Interviewer: A phenylalanine juts from a strand of our target, the bacterial large ribosomal subunit protein uL18.

The target's sequence is: MKYTKQEARKRRHYRVRSKVSGTAAKPRLNVFKSNTNFYAQIIDDTTGTTLVSASSLNLGLKSGNIEAAKKVAEEIAKLAIAKSIVDVVFDRGGYLYHGKVKAFAEAARENGLKF

The starting minibinder is: SDLSLRKYYNEDGYLVIRVYLKGRGLFMEFPSKLEGLEAYRWIREMLEFRLNDLKRQREKSKRYSKEDFDKRIRAVEGAIEVIDELIEEEKRKQ

A model of the two together, with the target as the first chain:
């Protein structure tokens, strides 16, 4: 069965755009926010292994506000660098890039992660 | 069971809890300054976070099979069961 030129192009474009996936060399930095906390993890998707994790809960912070997101970013960058992880793929987890997520990403870059 | 938990303190003074799976080795790692019940509850929250992430990727990924994701999902669910047992044991010490 033969696809039209346009259909083939759409299939290639869709595959390239649709997913963020991490590897051991460039693992995936993923975030989650709840009403009360902010969470982050770095994942090697080829093995399914979580390499490092951090949260406002683990840091003893009382809320998951913008300042907490910055502190979580500082902590996860420190843990990642201790394991020689510098290059990551940022996964917003379905959130828009503003507020806490933007603050987290900027703080993670300021603390040495590249993405 | 195919799971084991180990703990140690790293050079920065963090309590590190590691989850190992038979046949894979180190699966997840949780450095924490929390102890006892609080640490287990935090780890449970991180496992739930990972579970939701795996379910999201299972629906959308073309790179890995659904069987690969289902295997990983079952591993995280098993880790949650172990953590829930540790939480109940810790509560009985209180």
């Amino acid at each position: 069965m033969k696809y039209t030129k346009q259909e083939a192009r759409k299939r290639r474009h869709y595959r390239v755009r649709s997913k963020v996936s991490g590897t051991a060399a460039k693992p995936r930095l993923n975030v989650f926010k709840s009403n009360t906390n902010f969470y982050a993890q770095i994942i090697d998707d080829t093995t399914g292994t979580t390499l490092v994790s951090a949260s406002s809960l683990n840091l003893g912070l009382k809320s998951g506000n913008i300042e907490a997101a910055k502190k979580v970013a500082e902590e996860i960058a420190k843990l990642a660098i201790a394991k020689s992880i510098v290059d990551v793929v940022f996964d917003r987890g379905g959130y828009l890039y503003h507020g806490k997520v933007k603050a987290f990403a900027e703080a993670a870059r300021e603390n040495g992660l590249k993405f | 069971s195919d799971l084991s938990l180990r703990k140690y303190y790293n050079e920065d003074g963090y309590l590190v809890i590691r989850v190992y799976l038979k046949g894979r080795g180190l699966f997840m790692e949780f450095p924490s300054k929390l102890e006892g019940l609080e640490a287990y509850r935090w780890i449970r929250e991180m496992l739930e976070f990972r579970l939701n992430d795996l379910k999201r990727q299972r629906e959308k990924s073309k790179r890995y099979s659904k069987e690969d994701f289902d295997k990983r999902i079952r591993a995280v669910e098993g880790a949650i069961e172990v953590i829930d047992e540790l939480i109940e044991e810790e509560k009985r010490k209180q």

How do they meet?

Designer: The binder's third strand pairs with the target at T50, while its first helix lies across the sheet bearing that phenylalanine, F32. Every structure and every effect on binding here is computed, not measured.

Interviewer: Each variant mutates the best binder so far, the parent sequence. Would F49M/R50S/D53N lose grip?

Designer: Yes, its predicted grip loosens greatly. In the parent's first helix, F49 covers the target's sheet around F32 and Y39, R50 hydrogen-bonds to target G48 and T50, and D53 salt-bridges target R28. The variant has no reliable pose, and no single mutation can be blamed.

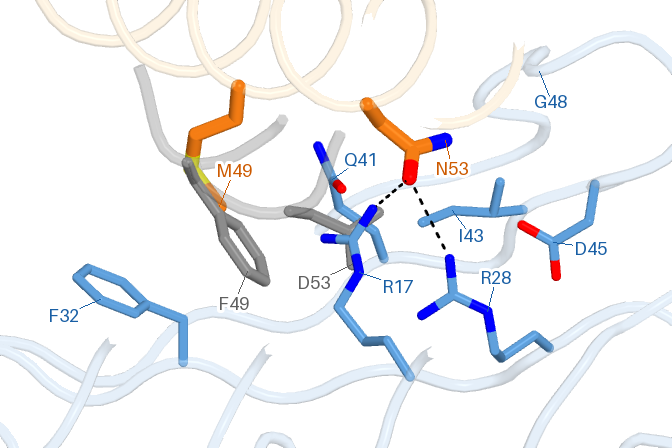
F49M and D53N near target R28, F32 and Q41, with old side chains gray, new ones orange and target residues blue. Each close-up shows one of several predicted models, with close polar atoms joined by dashes; the description keeps to bonds found in a majority of the models.

Interviewer: Is F49R/R56E/R72F better, worse or the same?

Designer: Far worse, by prediction, with no dependable pose. It puts charge on the F32 patch, reverses the charge pairing with target D91, and removes the side chain bonding to the backbone of target D45 and T46. Any of these could matter.

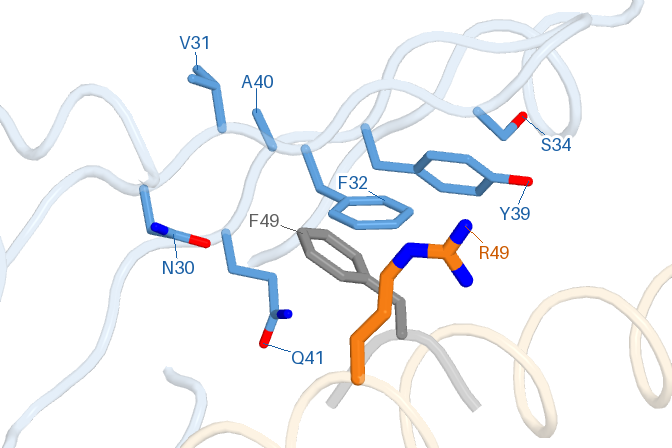
F49R beside target F32, Y39 and Q41.

Interviewer: Imagine R50G alone. How would affinity compare?

Designer: Predicted affinity is much lower, and the placement uncertain. Glycine cannot replace arginine's packing on target I43 or its hydrogen bonds, and may also destabilize the helix.

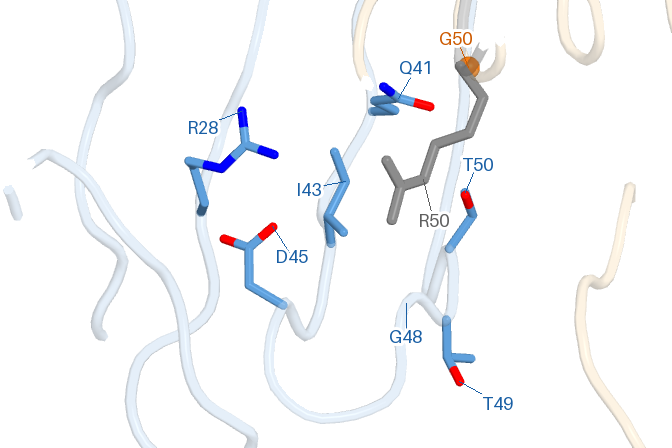
R50G near target I43, G48 and T50.

Interviewer: Does R56H favour binding or disfavour it?

Designer: The prediction disfavours it. Shorter, mostly neutral histidine probably forfeits the salt bridge to target D91, though without a trustworthy pose that remains inference.

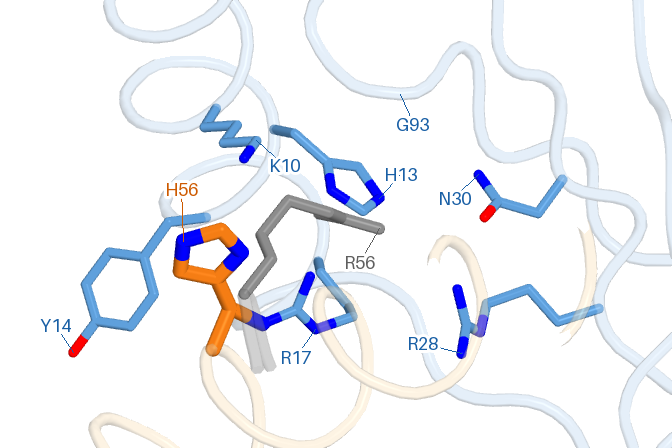
R56H near target R17, R28 and G93.

Interviewer: Judge N52M: does binding drop?

Designer: No, predicted binding climbs sharply. The helix's asparagine has no steady contact, whereas methionine packs on target F32, plausibly because a flexible, nonpolar chain suits an aromatic face. Binder W42 also shifts its hydrogen bond from target S55 to N58. This becomes the parent sequence.

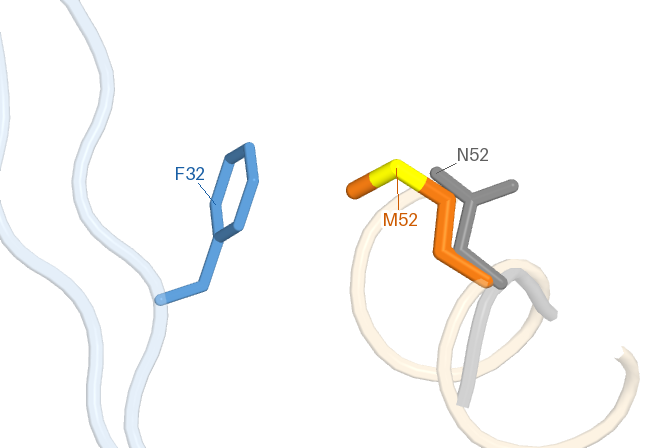
N52M beside target F32.

Interviewer: Is M28A/E38K/W42F bad news?

Designer: Yes, modelled binding suffers badly. Alanine only grazes target T50, where methionine packs, and neither residue at binder position 38 makes steady contact. Phenylalanine lacks tryptophan's ring NH, so the hydrogen bond to target N58 goes, along with packing on L57. That is suggestive, but not isolated.

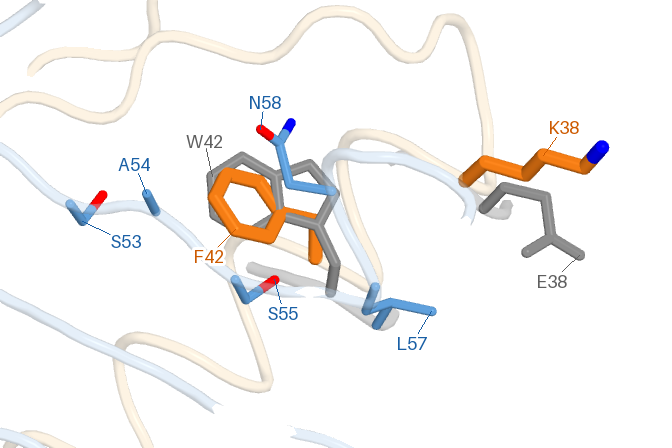
W42F and E38K, with target S55, L57 and N58.

Interviewer: Would M28A/F30Y/K62P loosen the grip?

Designer: No, the predicted grip tightens, and all three mutations carry forward. On the binder's strand, A28 skims target T50, and Y30 packs on target S53 as phenylalanine does. In a loop, P62 newly brushes target K19. Binder D53 gains a hydrogen bond to target Q41, while R50 loses its bond to target T50. The credit cannot be divided.

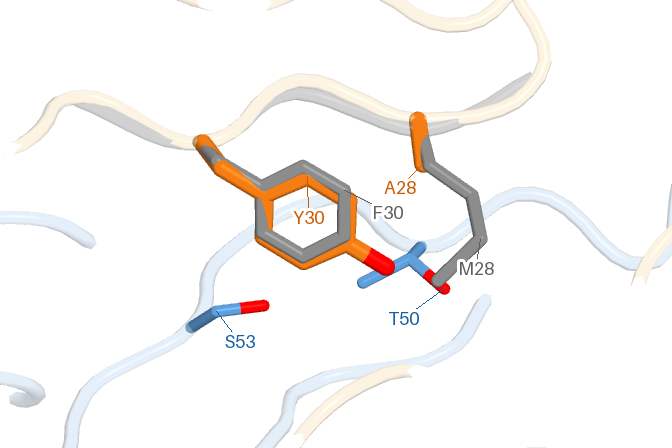
F30Y and M28A beside target T50 and S53.

Interviewer: How does S61Q compare with that parent sequence?

Designer: It is predicted to be worse. The loop serine's faint contact with target K19 disappears, as does binder D53's bond to target Q41. So marginal a position offers little explanation.

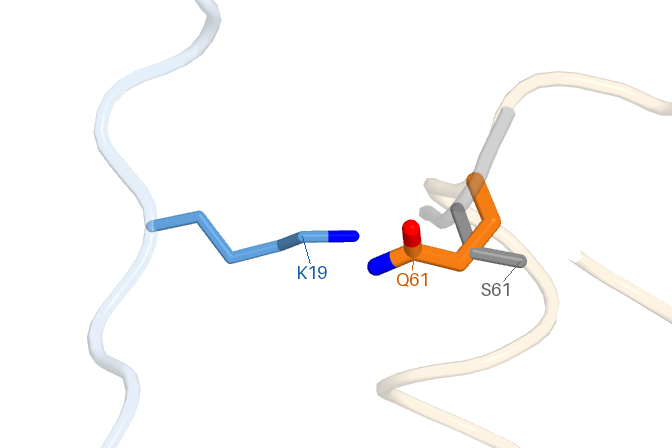
S61Q near target K19.

Interviewer: Suppose the only difference is A28V/W42F/M52N. What happens to affinity?

Designer: Computed affinity is far lower. Valine, like alanine, hardly reaches target T50. F42 keeps packing but cannot hydrogen-bond to target N58, N52 abandons target F32, and salt bridges to target E75 and K83 vanish. Undoing the helpful methionine probably contributes.

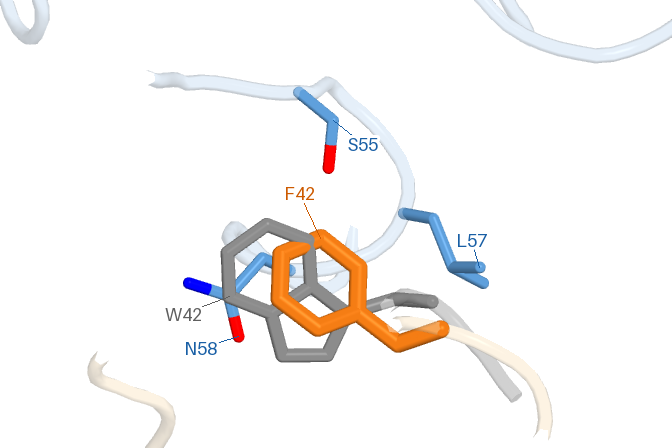
W42F beside target S55, L57 and N58.

Interviewer: Does R50Q help or hinder?

Designer: It strongly hinders predicted binding. Arginine packs on target I43 and bonds to the G48 backbone, while glutamine makes only glancing contacts. Arginine's reach seems to outweigh any repulsion from nearby target R28.

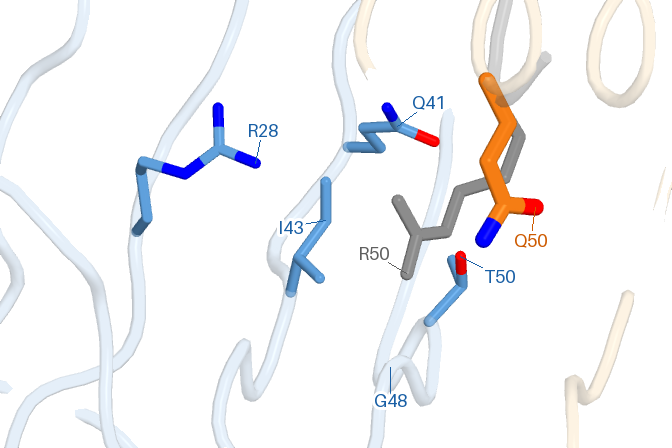
R50Q near target R28, I43 and G48.

Interviewer: Your verdict on F49S: does binding fall?

Designer: Yes, steeply in the prediction. The ring spans target N30, V31, F32, Y39, A40 and Q41. Serine keeps the F32 contact and hydrogen-bonds to Q41, but may offer too little nonpolar surface.

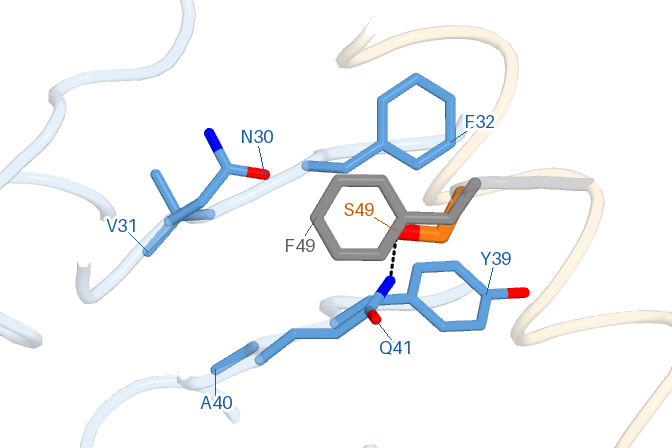
F49S against target F32, Y39 and Q41.

Interviewer: Frankly, is R41E/R50H/R56W bad news?

Designer: Yes, expected binding suffers heavily, and no convincing pose emerges. Binder R41 has no steady contact, but the other two arginines reach target G48 and D91. Losing them may explain it, though the effects are entangled.

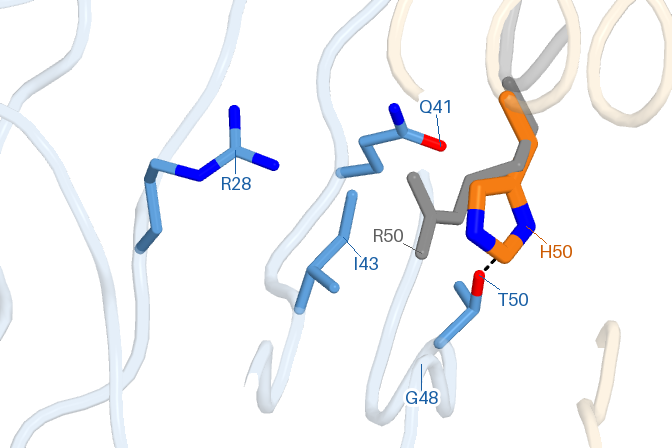
R50H near target R28, I43 and G48.

Interviewer: With L34I, would the grip slip?

Designer: Yes, the modelled grip loosens. This loop leucine packs on target N58, which isoleucine scarcely meets, perhaps because it branches closer to the backbone. Binder W42's hydrogen bond also moves from target N58 to S55.

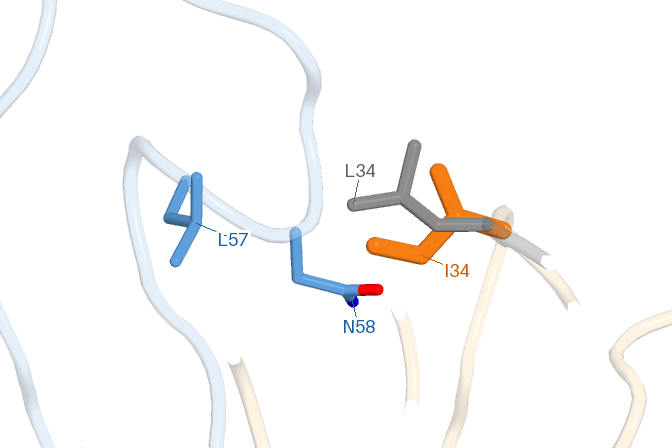
L34I beside target L57 and N58.

Interviewer: Is A28D better, worse or level?

Designer: Much worse, as predicted, with no credible pose. Alanine sits lightly against target T50. Aspartate is a poor strand former and costly to shield from water, so it may disrupt the strand pairing.

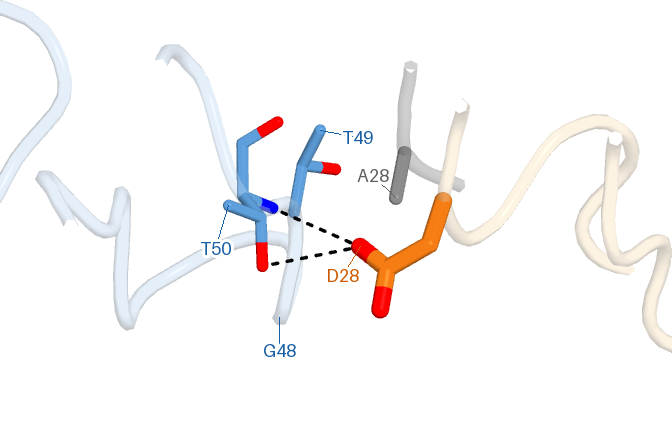
A28D near target G48, T49 and T50.

Interviewer: Picture F27L. Where does affinity land?

Designer: Higher, in the prediction, so this becomes the parent sequence. Both residues make the same backbone hydrogen bond with target T50. Binder S32 gains a bond to target N58, while binder Q57 loses one to target R28. The contacts leave leucine's advantage unexplained.

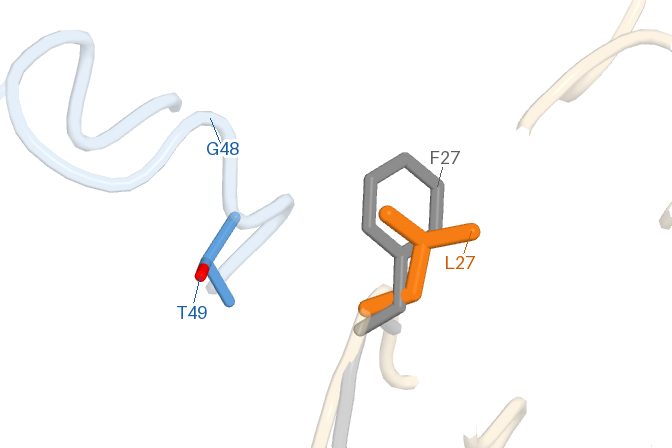
F27L beside target G48 and T49.

Interviewer: Is F49T favourable or unfavourable?

Designer: Neither, it seems: predicted binding is about the same, and the parent keeps F49. Threonine covers less than the ring, yet packs on both target F32 and Y39. Its methyl group may supply what serine lacks, although the parents differ by F27L.

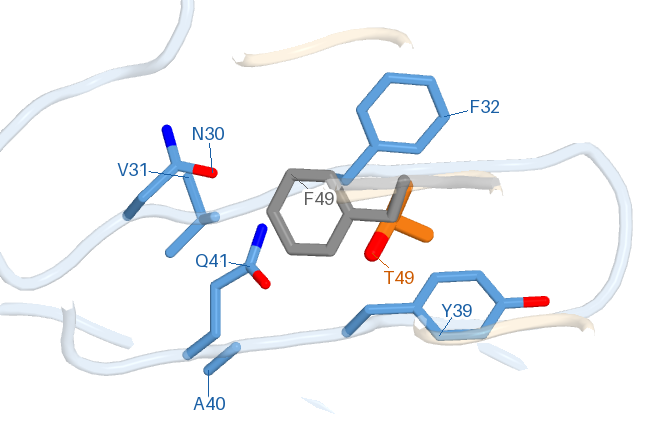
F49T against target F32, Y39 and Q41.

Interviewer: Which design comes out best?

Designer: The one carrying F27L/M28A/F30Y/N52M/K62P, with a confidently modelled interface and predicted binding far better than the start.

Its sequence is: SDLSLRKYYNEDGYLVIRVYLKGRGLLAEYPSKLEGLEAYRWIREMLEFRLMDLKRQREKSPRYSKEDFDKRIRAVEGAIEVIDELIEEEKRKQ

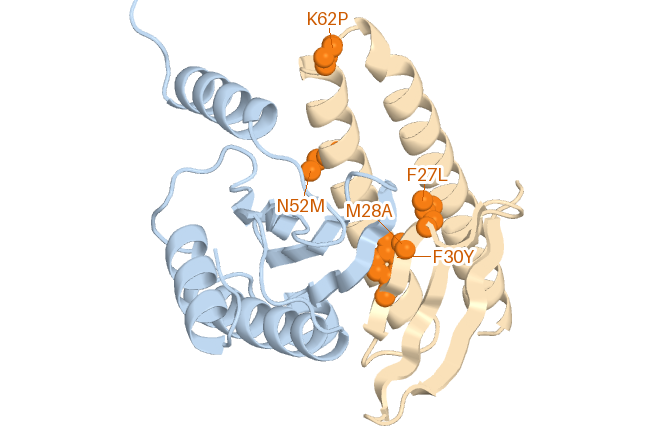
The final complex, with the target pale blue, the binder pale orange and mutated side chains as orange spheres.

Interviewer: What does this target want from a binder?

Designer: The predictions favour nonpolar cover for target F32 and Y39: methionine at binder position 52, and phenylalanine at 49, where threonine is tolerated. They favour arginine at binder 50, reaching target I43 and G48, and a strand paired with target T50, with leucine at binder 27.

Around target N58, they favour binder L34 and probably W42, although that tryptophan only changes alongside other mutations. Binder D53 and R72 supply polar contacts that are likewise never tested alone. Arginine beats histidine at binder 56, though its salt bridge is not evident in the final model.

They argue against serine at binder 49, shorter side chains at 50, aspartate at 28, isoleucine at 34 and glutamine at 61.